Substitutions in a nanobody against a Cryobacterium nuclear transport factor 2 family protein

Target sequence: MPTNFDIARAYWDAEITRDLDAIMAFYRDDATFVAPGWNLQGHDAIRGFYANASDLYPGLEVAIVHETTSGAESAFEWQSVLITSAGIRYPLRGINCMTVIGGKFAAVRSFYDTAELTSA

Starting nanobody, numbered sequentially along the chain: QVQLVETGGGLVQPGGSLRLSCAASGFDFSISSMGWARQVPGKGLEWVSYINLLDVANYQDSVKGRFTISRDNAKSTVYLQMNSLKPEDTAVYYCATRTVPVGRLGVKTSWGQGTQVTVSS

The predicted pose of the binder on its target:
Amino acid sequence: MPTNFDIARAYWDAEITRDLDAIMAFYRDDATFVAPGWNLQGHDAIRGFYANASDLYPGLEVAIVHETTSGAESAFEWQSVLITSAGIRYPLRGINCMTVIGGKFAAVRSFYDTAELTSA
Amino acid sequence: QVQLVETGGGLVQPGGSLRLSCAASGFDFSISSMGWARQVPGKGLEWVSYINLLDVANYQDSVKGRFTISRDNAKSTVYLQMNSLKPEDTAVYYCATRTVPVGRLGVKTSWGQGTQVTVSS
Repeated sequence: MPTNFDIARAYWDAEITRDLDAIMAFYRDDATFVAPGWNLQGHDAIRGFYANASDLYPGLEVAIVHETTSGAESAFEWQSVLITSAGIRYPLRGINCMTVIGGKFAAVRSFYDTAELTSA
Repeated sequence: QVQLVETGGGLVQPGGSLRLSCAASGFDFSISSMGWARQVPGKGLEWVSYINLLDVANYQDSVKGRFTISRDNAKSTVYLQMNSLKPEDTAVYYCATRTVPVGRLGVKTSWGQGTQVTVSS
């Protein structure tokens, strides 16, 4: 059985491709998603977050920095670079708190500082 | 050490089919994302398809509906079924595994040696 870490790593492998179908396969149909400026319920809403991110930042690099896991609950510290179509690179770091049930995300709460992105 | 060995390439007529295989060793295949890329003559390397541990697959638009990726965890093998082949599919096809790194940014990709697919009358 894959661990929560294995699931999260595979999810981020999908996110760096910006393939919305591959990304959304990691979410349960009734999943919740919270991030700065987003409070979402269900697949259609969550897909909207990733579609917006893909439009603004078609390029993405990610590294997992640290994991803390207790049963179905995990927190992952990450580092990333968001890359625009012009190739402008915006470093970002944060933490995702995830509930993993049956190999899929039931809940994601993402915490990062939006001030690290320029107001371009 | 990661080893990826591709087989199944060859010469085929337009409209024909081929099945590529990639035998993997040296890592935990069952939790890894596996994929295929191709090197078209005179162009750069391009991703064709990948499949993750949940068996979710993605395809380049130009092969969607014609190519099917699959995996067999018991055999540590990933497959690419290529149907309705066209001359523009002529390329060296590489098996790959790719992971988000731990501790620092970057993408770690391991490649096989490649197998030639030629679609020609």

All structures and outcomes here were computed, and remain predictions that no measurement has verified.

1. The L53F mutant altered a CDR2 leucine that rested against the target's Pro2, Ala10 and Phe26. Predicted affinity was lower, and the starting nanobody remained the working design. No reliable binding pose emerged, perhaps because a rigid ring fits this hydrophobic patch less well than leucine.

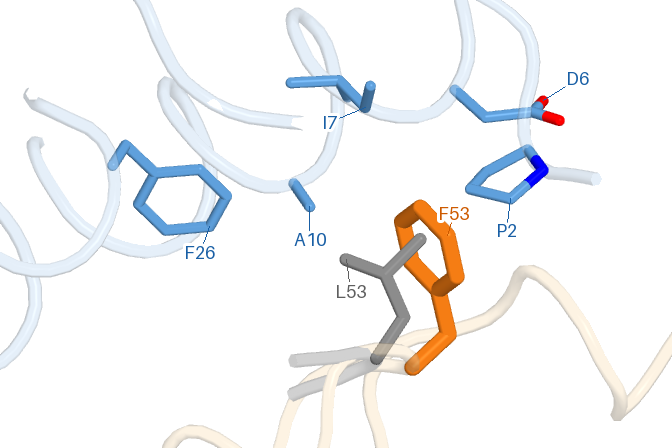
L53F near target Pro2, Ala10 and Phe26, with the old side chain gray, the new one orange and target residues blue. Dashes in these pictures mark polar contacts in a single prediction; some don't hold up in repeat predictions, and the text doesn't count them.

2. T99S removed a methyl group from a CDR3 residue that grazed the target's Arg9 and Asp13. Predicted binding improved, and this became the working design. Ser99 lay against Arg9, while the binder's Val100 traded packing with Asp13 for Ile64 and its Pro101 reached Ala63. The smaller side chain may have let the loop settle.

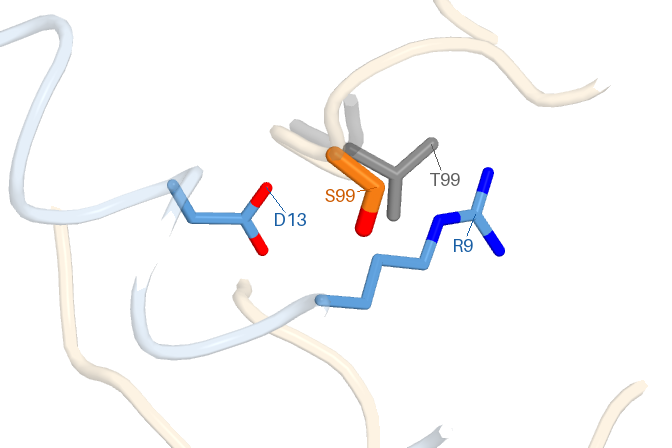
T99S beside target Arg9 and Asp13.

3. L54K put a positive charge in CDR2, where leucine had leaned on the target's Phe26. The predicted effect was strongly negative. The model could not place the mutant with confidence; lysine is probably a poor replacement for a compact hydrophobic contact.

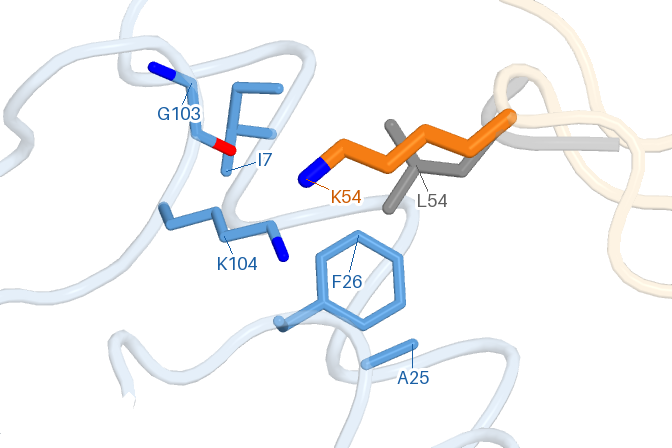
L54K, laid onto the earlier design's pose, near target Phe26, Gly103 and Lys104.

4. L54F offered the target's Phe26 an aromatic neighbor in place of the same leucine. Predicted affinity was much lower, again without a dependable pose. Hydrophobicity alone seemed insufficient here, suggesting that size and shape also matter.

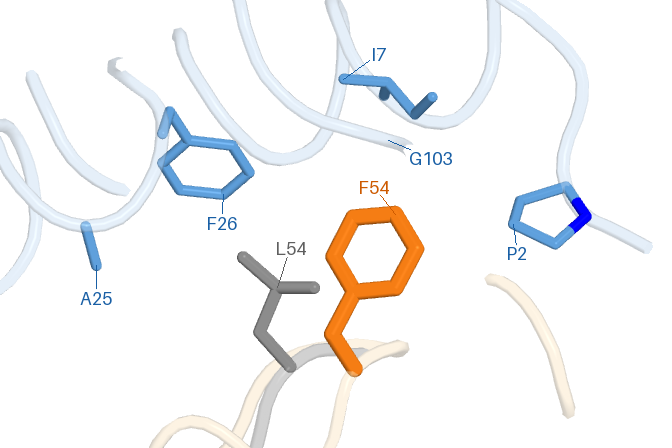
L54F near target Ala25 and Phe26.

5. R98N shortened and neutralized a CDR3 arginine that only brushed the target's Asp13 and Thr17. Predicted binding was sharply reduced, and the pose was uncertain. Such light contacts hardly explain the loss, though arginine may have complemented the nearby aspartate or supported the loop.

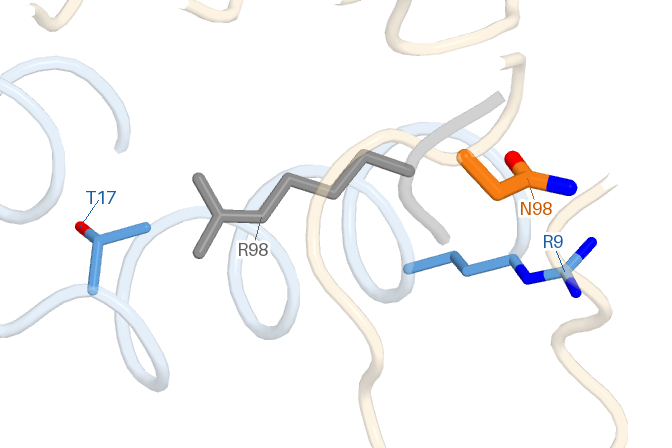
R98N, laid onto the earlier design's pose, with target Arg9 and Thr17.

6. S99T/L105G combined two CDR3 substitutions. Ser99 had touched the target's Arg9, and Leu105 had covered strand residues Glu61, Val62, Ala63, Gln79 and Ser80. The predicted effect was strongly negative, with no trustworthy pose. Since the starting design had docked with Thr99, losing the leucine side chain is the likelier cause, although L105G was not tested alone.

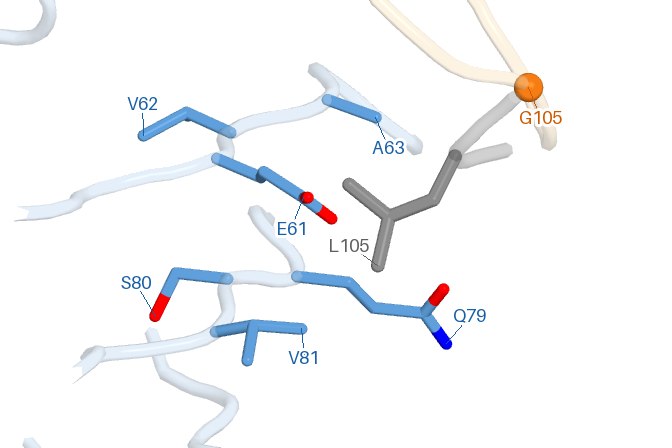
L105G over target Glu61, Val62, Ala63, Gln79 and Ser80.

7. N58F/V100I changed both CDR2 and CDR3. Asn58 had skimmed the target's Thr17 and Asp19; Val100 had contacted Trp12, Ile16, Val62 and Ile64, its backbone hydrogen-bonding to Arg9 and Asp13. Predicted affinity was higher, and the pair entered the working design. Phe58 lay against Asp21 and Ala22, while Ile100 rested on Asp13 and kept the Arg9 bond. The binder's Tyr50 gained a hydrogen bond to Asp19, and its Ser33 lost one to Asp13. Added nonpolar surface may have helped, but neither substitution can be credited separately.

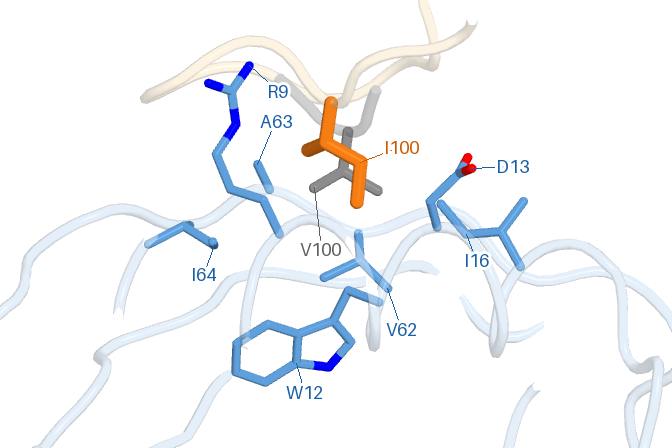
V100I among target Arg9, Trp12, Asp13, Ile16 and Ile64.

8. L105V trimmed the leucine lying across the target's Glu61, Val62 and Ala63. Predicted binding was greatly reduced, and no convincing complex formed in the model. Valine is shorter and branches closer to the backbone, so it probably could not span these strand residues as leucine did.

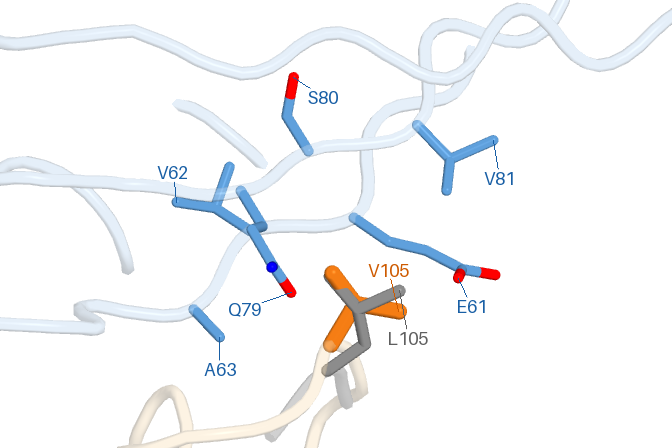
L105V beside target Glu61, Val62 and Ala63.

9. G106M added a long side chain to a CDR3 glycine in faint contact with the target's Val62. Predicted affinity was far lower, and the binder's placement became unreliable. The loop may need glycine's flexibility here, or may lack room for methionine.

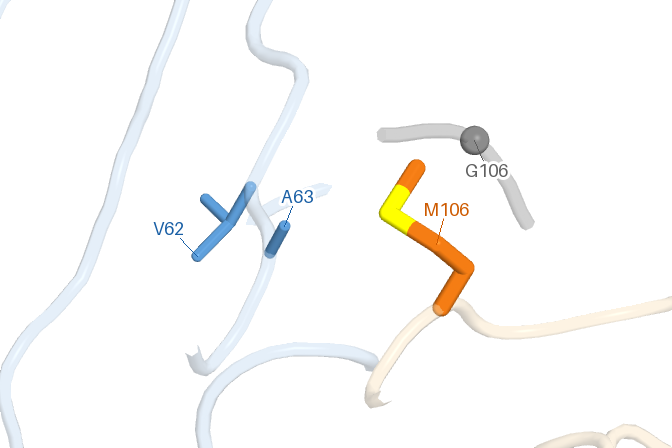
G106M, laid onto the earlier design's pose, near target Val62 and Ala63.

10. R98Y replaced an arginine that by now formed a salt bridge with the target's Asp13. The predicted effect was strongly negative, with no well-defined pose. Like asparagine, tyrosine lacks a positive charge, so both results fit a preference for a cation near this aspartate.

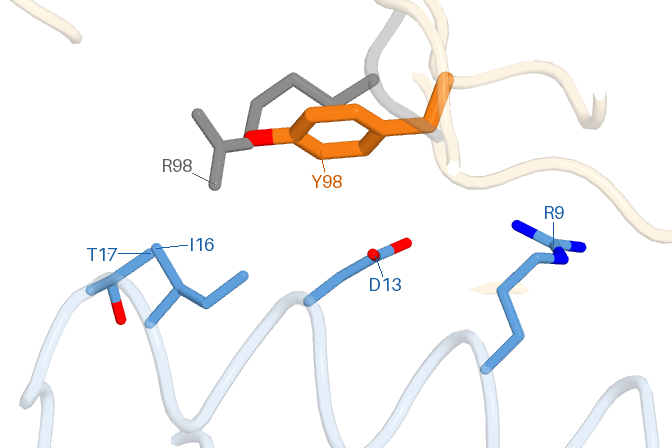
R98Y with target Arg9, Asp13, Ile16 and Thr17.

11. S99W placed a bulky indole where serine had lightly touched the target's Arg9. Predicted binding was much reduced. Trp99 only grazed Arg9 and Asp13, although the binder's Gly106 gained a backbone hydrogen bond to Val62. The contacts do not explain so large a loss, but the extra bulk may have strained the loop.

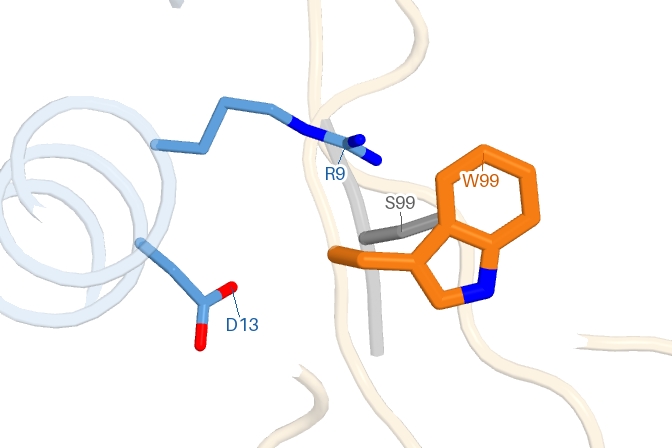
S99W beside target Arg9 and Asp13.

12. P101L exchanged a CDR3 proline that had only marginal contact with the target's Arg9. Predicted affinity was far higher, making this the working design. Leu101 itself merely brushed Arg9, Ala63 and Ile64, but the binder's Ser99 gained hydrogen bonds to Arg9 and Asp13, and the Ile100 backbone gained one to Asp13. Arg98 lost its salt bridge, and Leu105 its contact with Ala63. Removing proline's ring constraint probably let the neighboring residues align with the target helix.

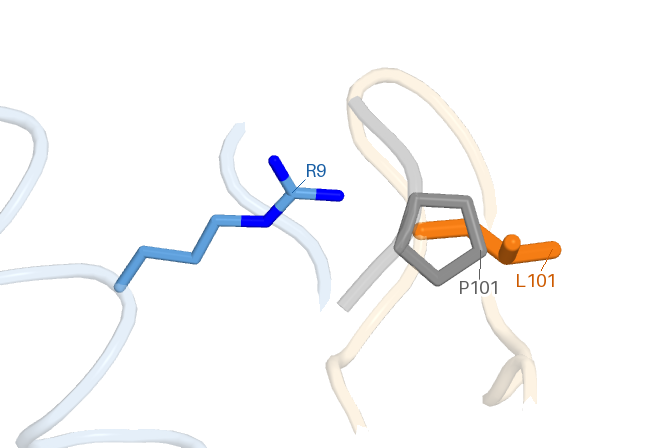
P101L near target Arg9.

13. V102I added a carbon to the CDR3 valine resting against the target's Phe5 and Arg9. The predicted effect was strongly negative. Ile102 kept both contacts and also reached Ile64, so the contacts leave the loss unexplained; the site may be too snug for anything larger than valine.

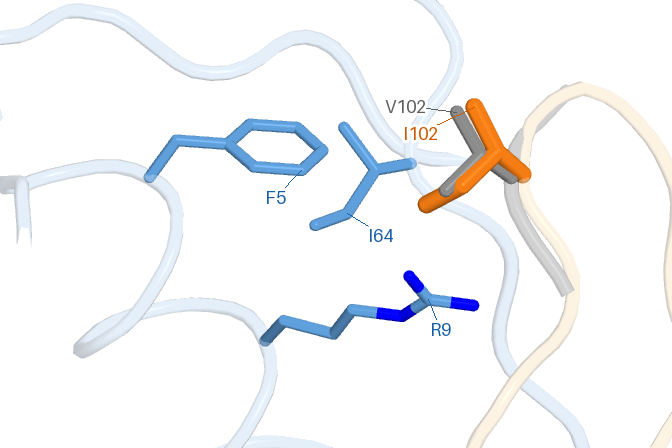
V102I among target Phe5, Arg9 and Ile64.

14. S33N altered a CDR1 serine that had no consistent contact with the target. Predicted binding was essentially unchanged, and serine was kept. Asn33 made no lasting contact either, which probably explains why swapping these polar residues mattered so little.

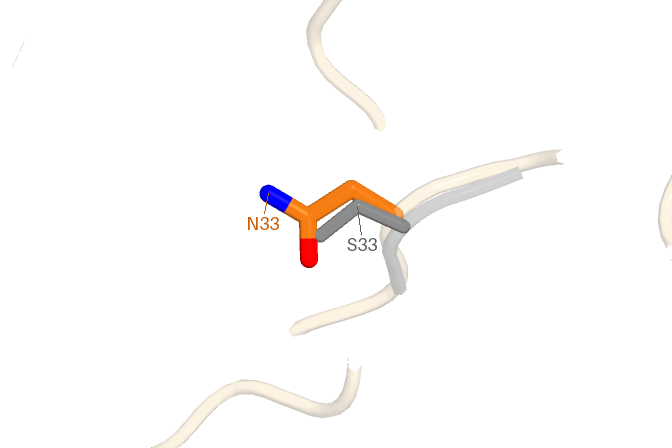
S33N, with no target residue close enough to be drawn.

15. N52H introduced an imidazole ring at the CDR2 asparagine adjoining the target's Phe26. Predicted affinity was lower. His52 still touched Phe26, but the binder's Leu53 lost contact with Asp6, Ile7 and Phe26. The larger residue appeared to push its neighbor off the surface.

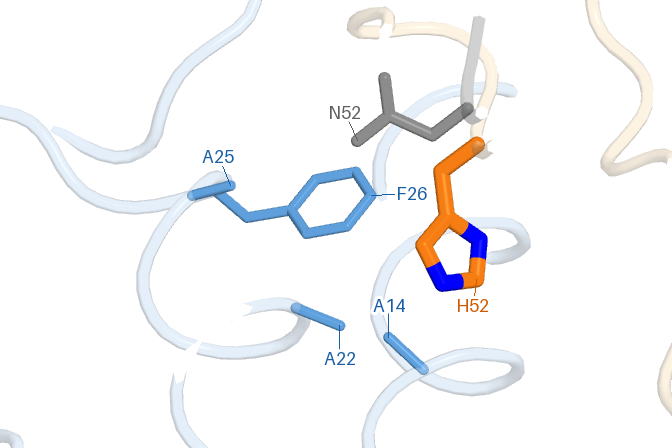
N52H near target Ala22, Ala25 and Phe26.

16. N52Q lengthened that same Phe26-facing asparagine by a methylene group. Predicted binding was greatly reduced. Gln52 touched the target's Ala22 and Phe26 and hydrogen-bonded to the Ala22 backbone, and the binder's Ile100 reached Ile16. However, packing was lost between Leu53 and target Asp6, Ile100 and target Asp13, and Val102 and target Arg9. As with histidine, extra size probably shifted the binder, outweighing the new bond.

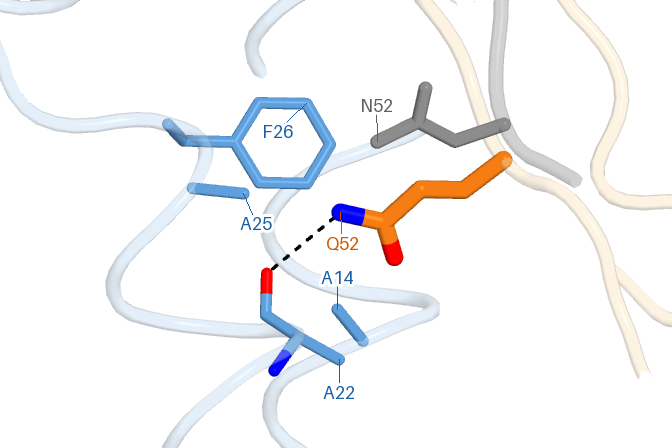
N52Q near target Ala22, Ala25 and Phe26.

17. L54A cut back a leucine that now nestled against the target's Phe26, Gly103 and Lys104. Predicted affinity was much lower, and the model found no secure pose. Alanine presumably left the site underfilled. Together with lysine and phenylalanine, it pointed to a need for a medium-sized aliphatic side chain.

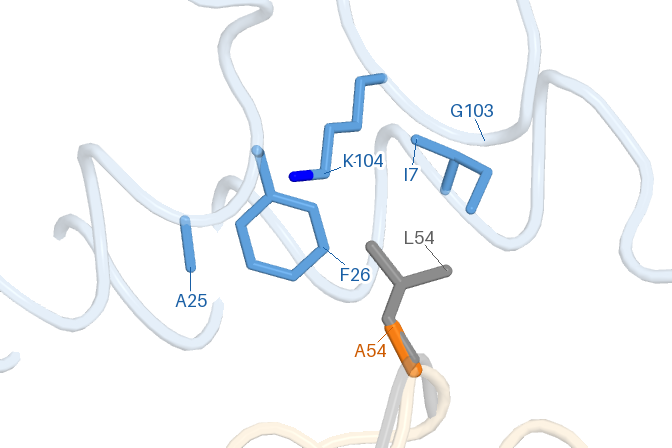
L54A, laid onto the earlier design's pose, near target Phe26, Gly103 and Lys104.

18. S99D put a carboxylate in place of the serine that hydrogen-bonded to the target's Arg9 and Asp13. The predicted effect was negative. Asp99 touched Arg9 but made neither bond, and the Ile100 backbone lost its bond to Asp13, although Arg98 regained its salt bridge. A hydroxyl can both donate and accept hydrogen bonds, whereas a carboxylate only accepts them and probably repelled Asp13.

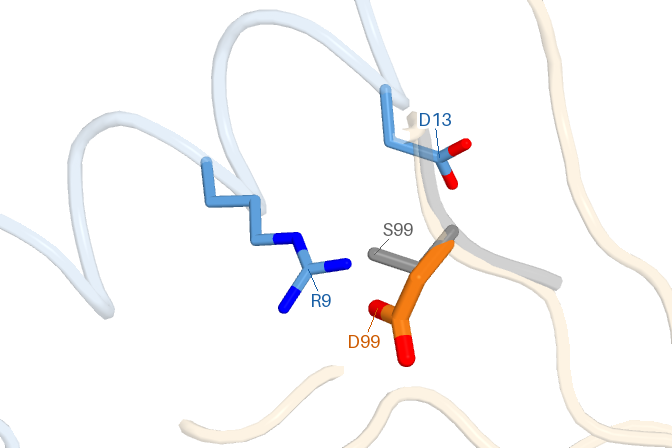
S99D beside target Arg9 and Asp13.

The best design overall was the mutant from trial 12, carrying N58F/T99S/V100I/P101L. Its predicted affinity was far higher than that of the starting nanobody, and its interface was modelled with confidence.

Final sequence: QVQLVETGGGLVQPGGSLRLSCAASGFDFSISSMGWARQVPGKGLEWVSYINLLDVAFYQDSVKGRFTISRDNAKSTVYLQMNSLKPEDTAVYYCATRSILVGRLGVKTSWGQGTQVTVSS

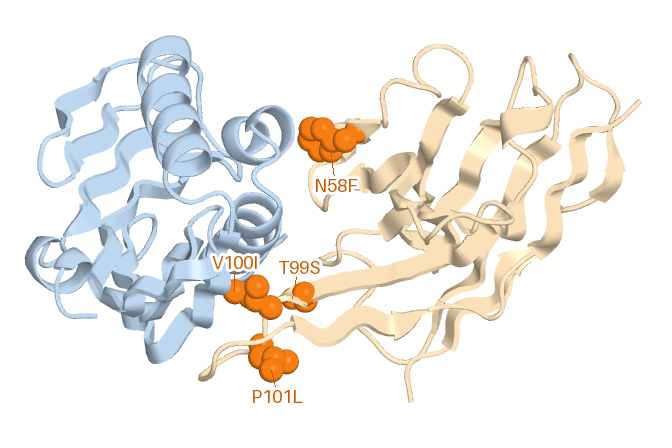
The whole final complex, with the target pale blue, the binder pale orange and the side chains that differ from the start as orange spheres.

Against this target, the predictions favor a closely fitted CDR2 around Phe26: compact Asn52, and leucines at 53 and 54 to cover the surface from the target's Pro2 and Ala10 to its Gly103 and Lys104. Nearby, the binder's Ile31 meets Pro2 and Asp6, Tyr50 hydrogen-bonds to Asp19, and Phe58, tested only together with Ile100, covers Asp21 and Ala22.

In CDR3, they favor a small, neutral hydroxyl at 99 that joins the Ile100 backbone in bonding to the target's Arg9 and Asp13, with leucine rather than proline at 101. Val102 suits the target's Phe5, the binder's Gly103 pairs through its backbone with Ile64, and Leu105 supplies the reach to cover Glu61, Val62 and Gln79. Arg98 and Gly106 appear worth keeping despite their light final contacts.

The predictions argue against added bulk at binder positions 52, 53, 99, 102 and 106, a shorter side chain at 105, an acid at 99, and charged, aromatic or very small residues at 54. An extra contact did not ensure better predicted binding, so each substitution is best judged by what it does to its neighbors as well.